The target was the peptidase S9, prolyl oligopeptidase active site region, from *Indibacter alkaliphilus*, possibly one domain of the full protein; the binder was an antibody Fv, a paired VH and VL.

Target sequence: MDKLYTLSDPQIAPDGKSILVVVAKPDTLTNKFKSSIHQVDIATQSSQQLTFDRVSVSSPKWSPSGTQMAFIAADAEKKSQIFVLTMAGGEAKQITNSPTGVLVFSWRPDGKMIAFSQFDEVANKKK
Starting Fv: VH: EVQLVESGGGLIQPGGSLRLSCAASGLTISRYDMHWVRQAPGKGLEWVSVLDTEGKTNYADSVKGRFTISRNNSKNTLYLQMNSLRAEDTAIYYCARAFLKYLASWGQGTLVTVSS VL: DIQMTQSPSSVSASVGDRVTITCRASQGDSSRLAWYQQKPGKAPQLLIYATDSLQSGVPPRFSGSGSGTDFTLTITSLQPEDFASYYCQQTSSGGRATFGGGTKVEIK

Predicted starting complex, target first:
């Protein structure tokens, strides 16, 4: 069993007690890396996988209250979108439908909105 | 929304067997440690068993060798096979889903009564 | 092998009272602890995790504290919906959970 993992993009929770991390590991079926986001409790070092069945995920960000996480992953058309999940909850919900893909995002400080940028559309112009 | 729904409880004589089921919706049970916890009438909570994400199991000493925890991933259902039942096994049985080793989601429970 | 000793076993209190419940682990595991609330006829619900972190939707009148083997749940202003049983819980190696004996909070 392959045990080579990489960890990146640590995000400390607002209460300082947990970290979100991106874990990338090789997928021997596709000979590519797959990534998932995990929550790690700092004091006990217990961990919980938060995202599943995705080729790649990136840019985890805690909501200001620490009750949600937002992240970037591909939709069915392979465009980057923002997904949100409730911590300790079930499935992530897609909240954007960018035709060109999401670049970066930030939570509004009250946790009720997300601002994001997207790639420019290819002009089909014209004209 | 996460829901856990237990079933399969009932009245059984000592020495009998029952299989409890816990059907889950809103989550995939193979992704979490899953537990059974029981509560005898008027008493406190007693942990029974865990099935972890790697398929490893553990049991309370009071049920070891008689109870078997398992799951069917295609049905998204957790089971507790209870054999050689005793009067002291009478309880409400809850299934629970762990998050970071804490039991974050609970079903409503199913009553098992072991009585002659 | 962890035993959890929870006290008191019951408390009679009035709306507005401050209630304190303690839980002691038999071993100095230093692991963080959870608290559960169980209303009559209902399943338990996670109230506090990681010793002092409130589960989503739990009102701020609940707080947890403690370290080592000694832990406390405090309700700072008891409300009618808080009359329930409360359980502490710690997890040991192999995923084994251990509950305290419970504390029933009753109206005076």
């Amino acid at each position: 069993m392959d045990k080579l993992y990489t960890l990146s993009d640590p995000q400390i929770a607002p209460d300082g007690k947990s970290i979100l991390v991106v874990v990338a590991k090789p997928d021997t079926l596709t000979n590519k890396f797959k990534s998932s986001i995990h929550q790690v409790d700092i004091a006990t070092q217990s961990s919980q996988q938060l995202t599943f069945d995705r080729v790649s995920v990136s840019s985890p960000k805690w909501s200001p209250s620490g009750t949600q996480m937002a992240f970037i992953a591909a939709d069915a058309e392979k465009k980057s979108q923002i997904f949100v999940l409730t911590m300790a909850g079930g499935e992530a919900k897609q909240i954007t439908n960018s035709p060109t893909g999401v670049l970066v995002f930030s939570w509004r400080p009250d946790g009720k909105m997300i601002a994001f940028s997207q790639f420019d559309e290819v002009a089909n112009k014209k004209k | 929304e996460v829901q856990l729904v237990e079933s399969g409880g009932g009245l059984i004589q000592p020495g009998g067997s029952l299989r409890l089921s816990c059907a889950a919706s809103g989550l995939t049970i193979s992704r979490y440690d899953m537990h059974w916890v029981r509560q005898a009438p008027g008493k406190g909570l007693e942990w029974v068993s865990v099935l972890d994400t790697e398929g490893k199991t553990n049991y309370a000493d009071s049920v070891k060798g008689r109870f078997t925890i398992s799951r069917n991933n295609s049905k998204n259902t957790l089971y507790l096979q209870m054999n050689s039942l005793r009067a002291e096994d009478t309880a409400i049985y809850y299934c629970a889903r762990a998050f970071l080793k804490y039991l974050a989601s609970w079903g409503q429970g199913t009553l098992v009564t072991v009585s002659s | 092998d962890i035993q959890m000793t929870q006290s008191p076993s019951s408390v009679s209190a009035s709306v507005g009272d401050r209630v304190t419940i303690t839980c002691r682990a038999s071993q100095g595991d230093s692991s963080r602890l959870a608290w559960y609330q169980q209303k009559p006829g209902k399943a338990p619900q996670l109230l506090i995790y990681a010793t002092d972190s409130l589960q989503s939707g739990v009102p701020p009148r609940f707080s947890g504290s403690g370290s080592g083997t000694d832990f406390t749940l405090t309700i700072t202003s008891l409300q009618p919906e808080d009359f329930a049983s409360y359980y502490c819980q710690q997890t040991s190696s192999g995923g084994r959970a251990t509950f305290g004996g419970g504390t029933k909070v009753e109206i005076k």

Every structure and every effect described here was computed, with a structure prediction model's interface score as the basis for ranking; nothing was measured. Residues are numbered sequentially along each chain shown.

The modelled site combined polar strand residues (Gln39, Ser46, Ser47, Gln48), a greasy patch (Leu50, Phe52, Met87, Ala88), and charges: Lys17 on one side, Asp41, Asp53 and Glu91 elsewhere. In the starting design, the first reference, VH Leu100 and Phe99 in CDR-H3 covered the strands, while VH Arg97 hydrogen-bonded to the backbone of target Ala88. VH Arg31 paired with target Asp53 and Glu91, and VH Tyr32 lay on target Gln48. In VL, Arg32 rested on target Thr44, and Asp52 and Ser53 engaged target Lys17.

The first candidate joined VH T28R in CDR-H1 with VH L100Q in CDR-H3, and it was predicted to bind the target far worse, so the reference stood. VH Leu100 had packed on target Gln39, Ser46, Ser47 and Gln48, with its backbone hydrogen-bonded to Gln48; VH Thr28 had no lasting contact. The model could not place the candidate reliably. Glutamine's polarity may have suited Leu100's packed position poorly, though T28R could share the blame.

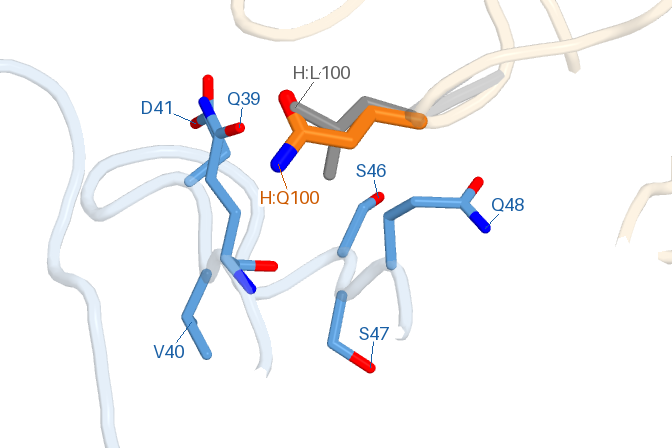
VH L100Q laid onto the earlier pose, with the old side chain in gray, the new one in orange and target residues Gln39, Val40, Asp41, Ser46, Ser47 and Gln48 in blue. Here and below, any dashes link polar atoms that lie close in one sampled model; the text counts only contacts that most of the models share.

Versus the reference, VH G26H and L100Y with VL R32H were predicted to bind far worse, and none was kept. VH Gly26 had only grazed target Gly90, whereas VH Leu100 and VL Arg32 had made the strand and Thr44 contacts described above. No dependable pose emerged. Tyrosine's bulk at position 100 may have been hard to fit, but the three substitutions cannot be separated.

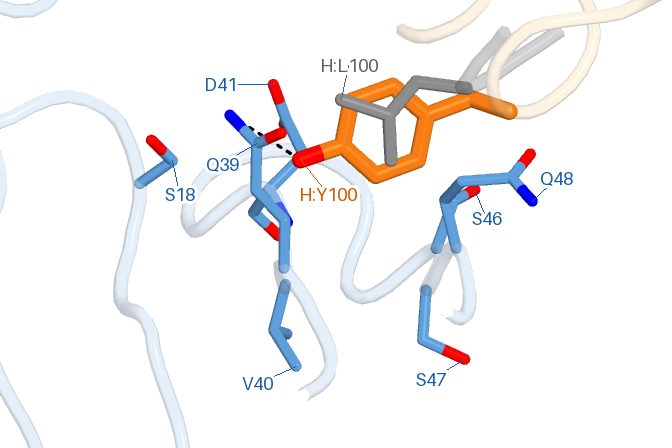
VH L100Y near target residues Ser18, Gln39, Val40, Asp41, Ser46, Ser47 and Gln48.

The predicted affinity of the candidate carrying VH Y32I, VH F99L and VL R32L decreased greatly, leaving the reference in place. VH Tyr32 had packed on target Gln48, VH Phe99 on Gln48, Leu50 and Ala88, and VL Arg32 on Thr44. The new contacts could not be read with any certainty. Two aromatic rings and a positive charge were removed together, which plausibly weakened the interface.

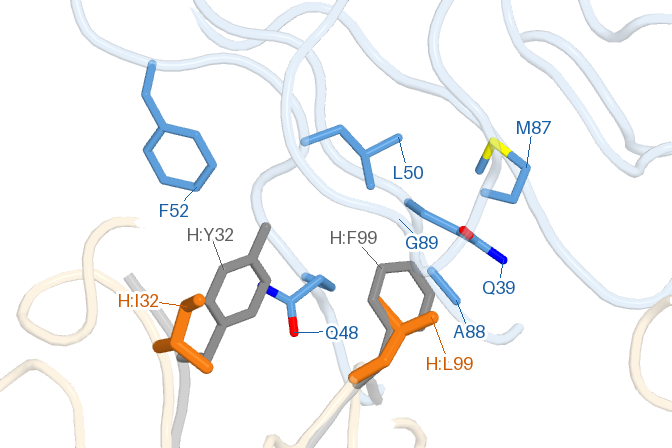
VH F99L and Y32I laid onto the earlier pose, with target residues Gln39, Gln48, Leu50, Phe52, Met87, Ala88 and Gly89.

The next candidate paired VH R31H in CDR-H1 with VH K101D in CDR-H3, and it was predicted to bind the target better, becoming the reference. VH His31 kept the packing on target Phe52 but lost Arg31's salt bridges to Asp53 and Glu91. VH Lys101 had only brushed target Ser46; Asp101 hydrogen-bonded to it. That new polar contact may have offset the lost charge pairing, although the separate contributions are unknown.

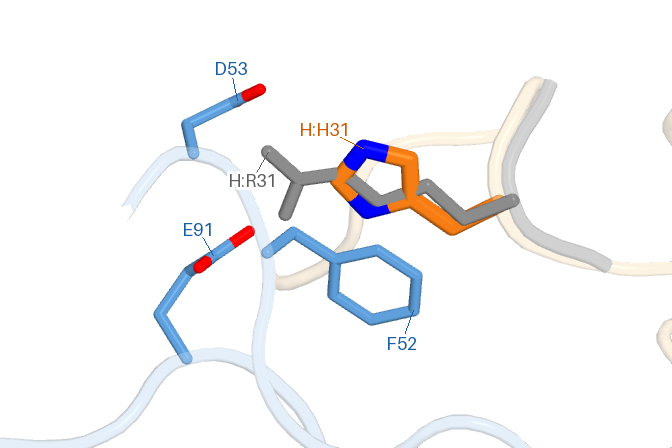
VH R31H beside target residues Phe52, Asp53 and Glu91.

Versus this reference, VH T28N with VL R32G was predicted to bind far worse, and it was set aside. VH Thr28 had lightly touched target Glu91, and VL Arg32 had packed on Thr44. The model offered no trustworthy arrangement for either replacement. Glycine has no side chain with which to cover Thr44, a likely but unisolated handicap.

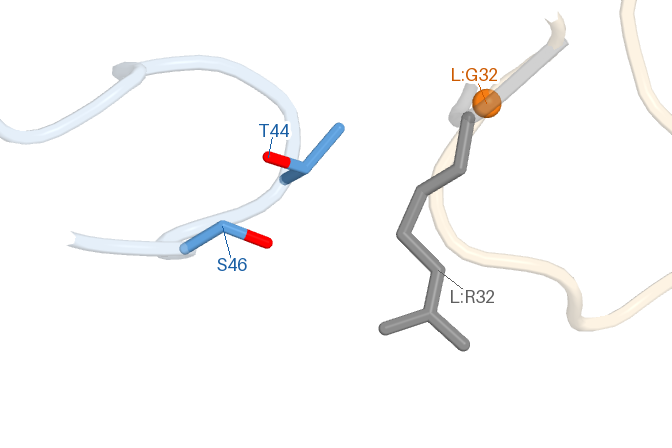
VL R32G near target residues Thr44 and Ser46.

The predicted affinity of the candidate with VH L100Q and D101N decreased, plainly but less drastically, and the reference was retained. VH Gln100 kept the backbone hydrogen bond to target Gln48 and gained one from its side chain to the backbone of Gln39, but no longer packed on Ser46 or Ser47. VH Asn101 lost the bond to Ser46, and VH Phe99 lost its packing on Gln39. The extra polar bond probably did not repay the lost coverage.

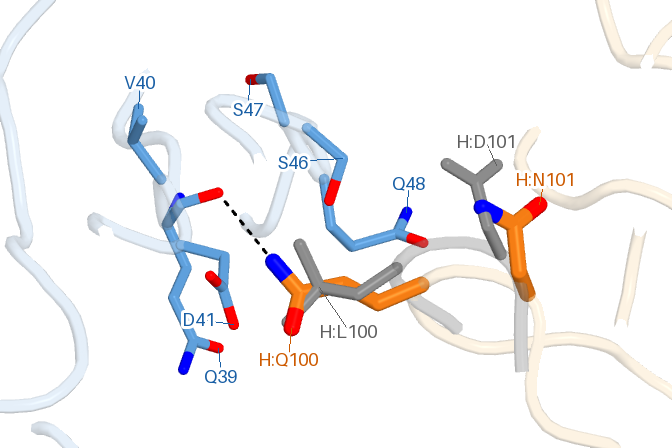
VH L100Q and D101N among target residues Gln39, Val40, Asp41, Ser46, Ser47 and Gln48.

Another candidate combined VH L100F with VL S31A and R32F, and it was predicted to bind far worse; the reference did not change. VH Leu100 had covered the strand residues, VL Ser31 had skimmed target Ala43 and Thr44, and VL Arg32 had packed on Thr44. The replacements had no reliable modelled position. Phenylalanine is greasy like leucine but larger, so size may have mattered at position 100.

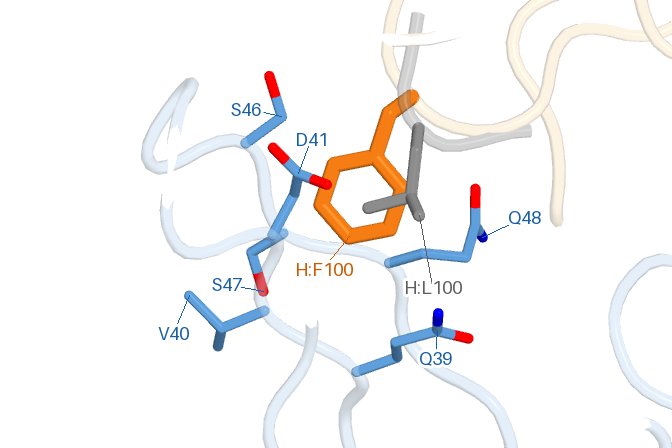
VH L100F laid onto the earlier pose, with target residues Gln39, Val40, Asp41, Ser46, Ser47 and Gln48.

Versus the reference, VH F99D with VL R32Q was predicted to bind far worse and was not adopted. VH Phe99 had packed on target Gln39, Gln48, Leu50, Met87 and Ala88; VL Arg32 had again covered Thr44. No contacts could be assigned securely afterward. A charged aspartate was probably a poor substitute for an aromatic ring beside Leu50 and Met87.

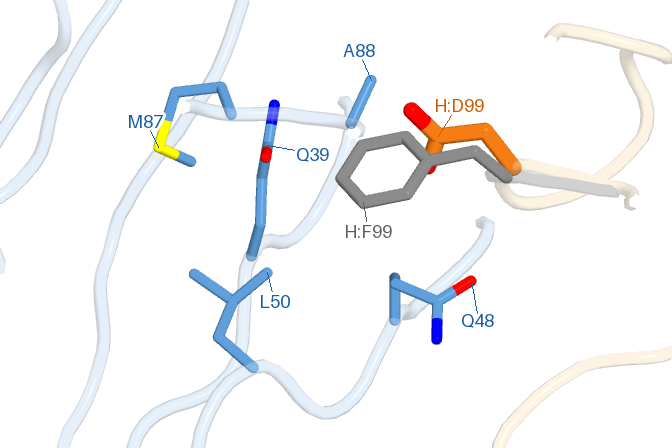
VH F99D laid onto the earlier pose, with target residues Gln39, Gln48, Leu50, Met87 and Ala88.

The predicted affinity of the candidate bearing VH L27R, VH L100F and VL S56K fell sharply, and the reference held. Here the binder adopted a different pose: VH Phe100 packed on target Asp75, Ala76 and Phe83 instead of the strands. VH Arg27, formerly a leucine grazing Glu91, packed on Phe52, and VL Lys56 merely grazed Lys34. The larger ring at position 100 may have favored the shift, but the combination leaves this unsettled.

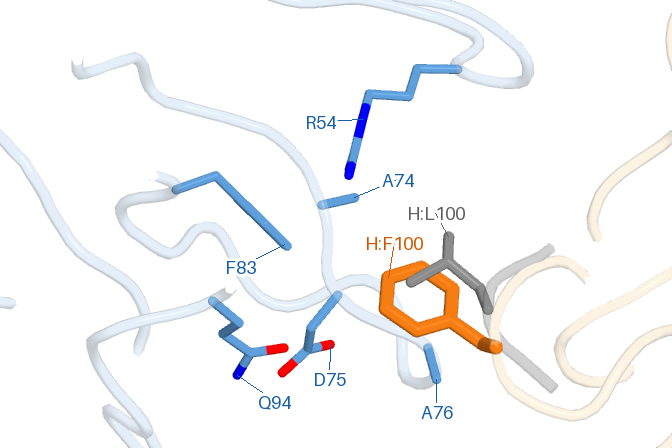
VH L100F with the old binder laid onto the new pose, showing target residues Arg54, Ala74, Asp75, Ala76, Phe83 and Gln94.

The following candidate carried VH T28L and VL A50L, and it was predicted to bind far worse, so neither was carried forward. VH Leu28 made only slight contact with target Asp53 and Glu91. VL Leu50 gained packing on Asp41, where Ala50 had made no stable contact, while VH Phe99 lost its packing on Gln39. These modest changes do not explain so large a drop.

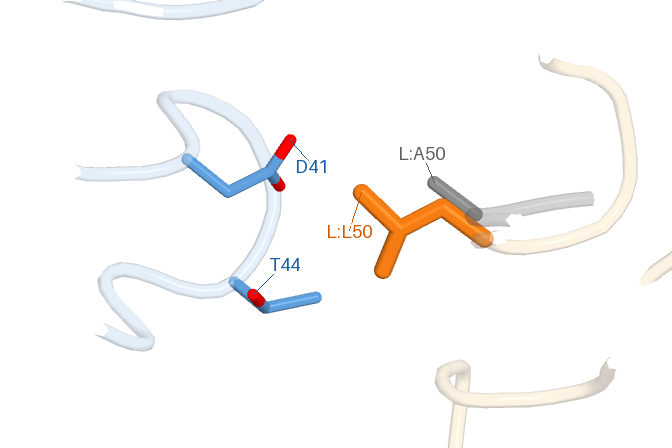
VL A50L beside target residues Asp41 and Thr44.

Versus the reference, VH Y32H with VL R32Y was predicted to bind far worse, and the reference remained. VH Tyr32 had packed on target Gln48 and VL Arg32 on Thr44; neither new side chain could be positioned with assurance. Histidine offers a smaller ring than tyrosine, a possible loss of coverage over Gln48.

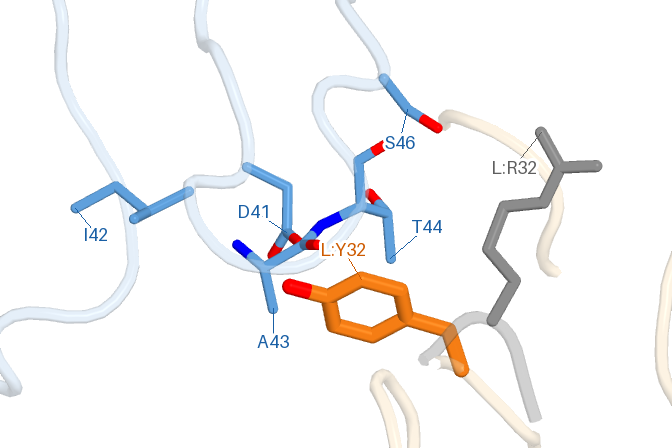
VL R32Y laid onto the earlier pose, with target residues Asp41, Ile42, Ala43, Thr44 and Ser46.

The predicted affinity of the candidate with VH S30R in CDR-H1 and VH A98Q in CDR-H3 increased, and both substitutions entered the reference. VH Ser30 had made no stable contact; Arg30 formed a salt bridge with target Asp53. VH Gln98, like Ala98, only touched Gln48, and VH Phe99 lost packing on Gln39. The new pairing of opposite charges is the likeliest benefit, though A98Q was not tested apart.

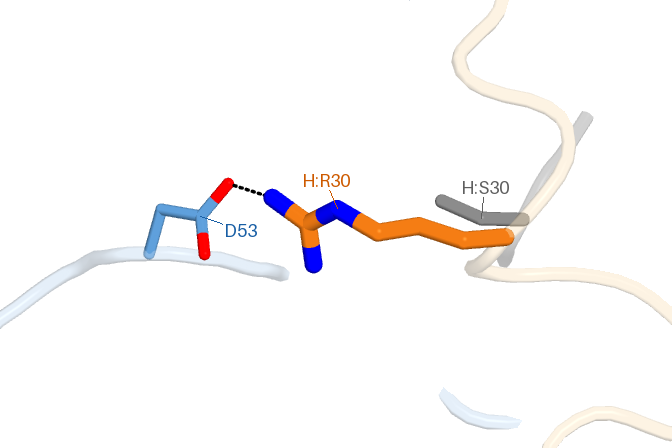
VH S30R facing target residue Asp53.

A further candidate joined VL R32T with VL A50W, and it was predicted to bind far worse, leaving the reference intact. In that reference, VL Arg32 packed on target Asp41 and Thr44 and formed a salt bridge with Asp41, while VL Ala50 just met Lys17. The altered interface could not be modelled dependably. Threonine cannot supply the positive charge facing Asp41, which may have contributed.

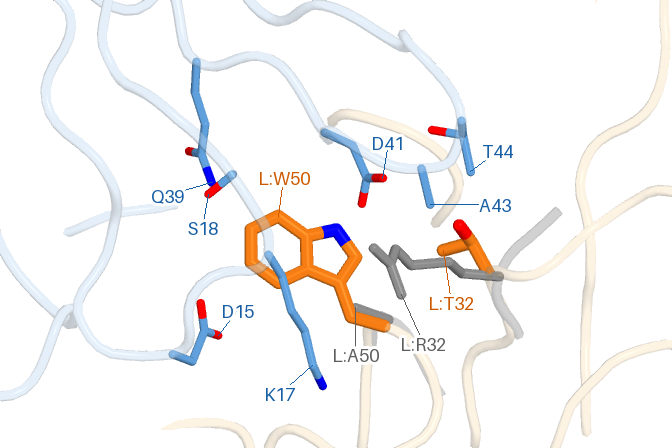
VL R32T and A50W laid onto the earlier pose, with target residues Asp15, Lys17, Ser18, Gln39, Asp41, Ala43 and Thr44.

Versus the reference, VH F99Y and A104Y with VL D29I were predicted to bind better, and all three were carried forward. VH Tyr99 kept an aromatic ring over target Gln48, Leu50 and Ala88, packed on Gln39, and added hydrogen bonds to Gln39 and the backbone of Ala88; its contact with Met87 disappeared. VH Tyr104 packed on Ala88, which Ala104 had scarcely reached. VL Ile29, like Asp29, made no stable contact. Aromatic cover combined with hydrogen bonding probably helped.

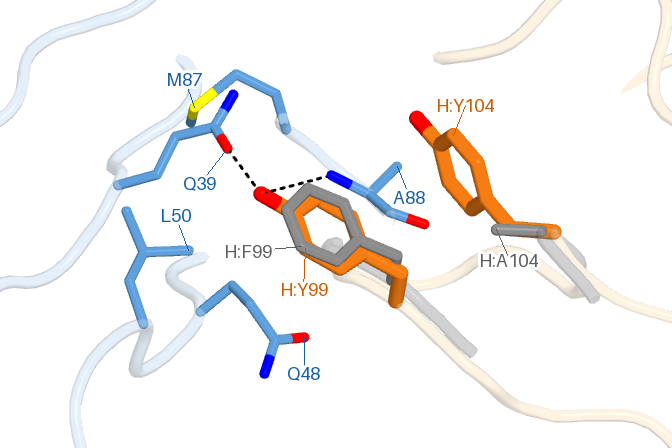
VH F99Y and A104Y around target residues Gln39, Gln48, Leu50, Met87 and Ala88.

The predicted affinity of the candidate with VH H31I and VL S53Y decreased greatly, and the reference was unchanged. VH His31 had packed on target Phe52 and hydrogen-bonded to Asp53, while VL Ser53 had hydrogen-bonded to Lys17. No replacement contact was modelled reliably. Isoleucine cannot form a side-chain hydrogen bond to Asp53, a plausible cost.

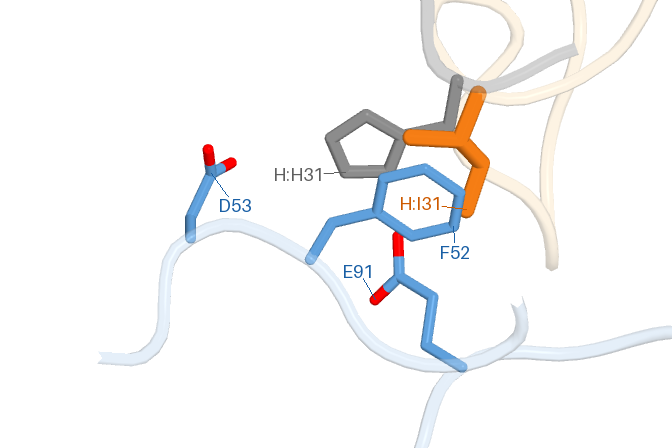
VH H31I near target residues Phe52, Asp53 and Glu91.

The best design was therefore the one that gained VH F99Y and A104Y and VL D29I, on top of VH R31H, K101D, S30R and A98Q. It was predicted to bind far better than the starting Fv.

Best design: VH: EVQLVESGGGLIQPGGSLRLSCAASGLTIRHYDMHWVRQAPGKGLEWVSVLDTEGKTNYADSVKGRFTISRNNSKNTLYLQMNSLRAEDTAIYYCARQYLDYLYSWGQGTLVTVSS VL: DIQMTQSPSSVSASVGDRVTITCRASQGISSRLAWYQQKPGKAPQLLIYATDSLQSGVPPRFSGSGSGTDFTLTITSLQPEDFASYYCQQTSSGGRATFGGGTKVEIK

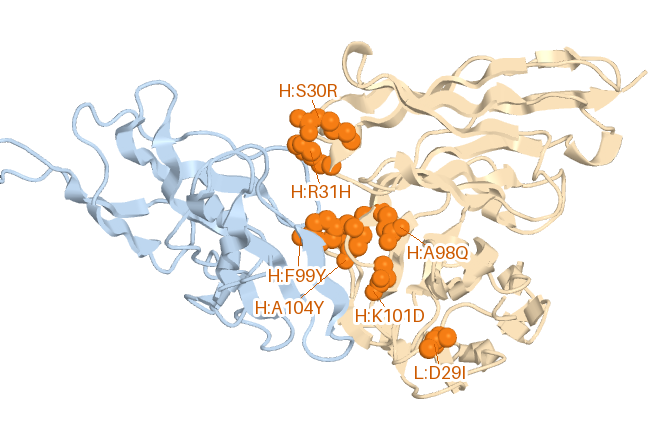
The whole complex, with the target in pale blue, the binder in pale orange and the side chains that differ from the start as orange spheres.

For this target, the predictions favor a CDR-H3 that covers the strands. VH position 100 favored leucine: glutamine, tyrosine and phenylalanine all ranked lower, always alongside other substitutions. Position 99 favored an aromatic ring, preferably tyrosine, over leucine or aspartate. Aspartate at 101 suited Ser46, and tyrosine at 104 could cover Ala88.

In CDR-H1, the favored pattern was Arg30 facing Asp53, His31 touching Phe52 and Asp53, and Tyr32 over Gln48. Thr28, hydrogen-bonded to Glu91 in the best model, is better left alone, since arginine, asparagine and leucine all appeared in weaker candidates. In VL, Arg32 deserves keeping near Thr44 and Asp41; every replacement came in a far weaker combination, so its own share is unproven. Asp52 and Ser53 suit Lys17, although Asp52 was never varied. The changes to avoid are bulk at VH 100, negative charge at VH 99 and, more tentatively, large side chains at VL 50 and 53.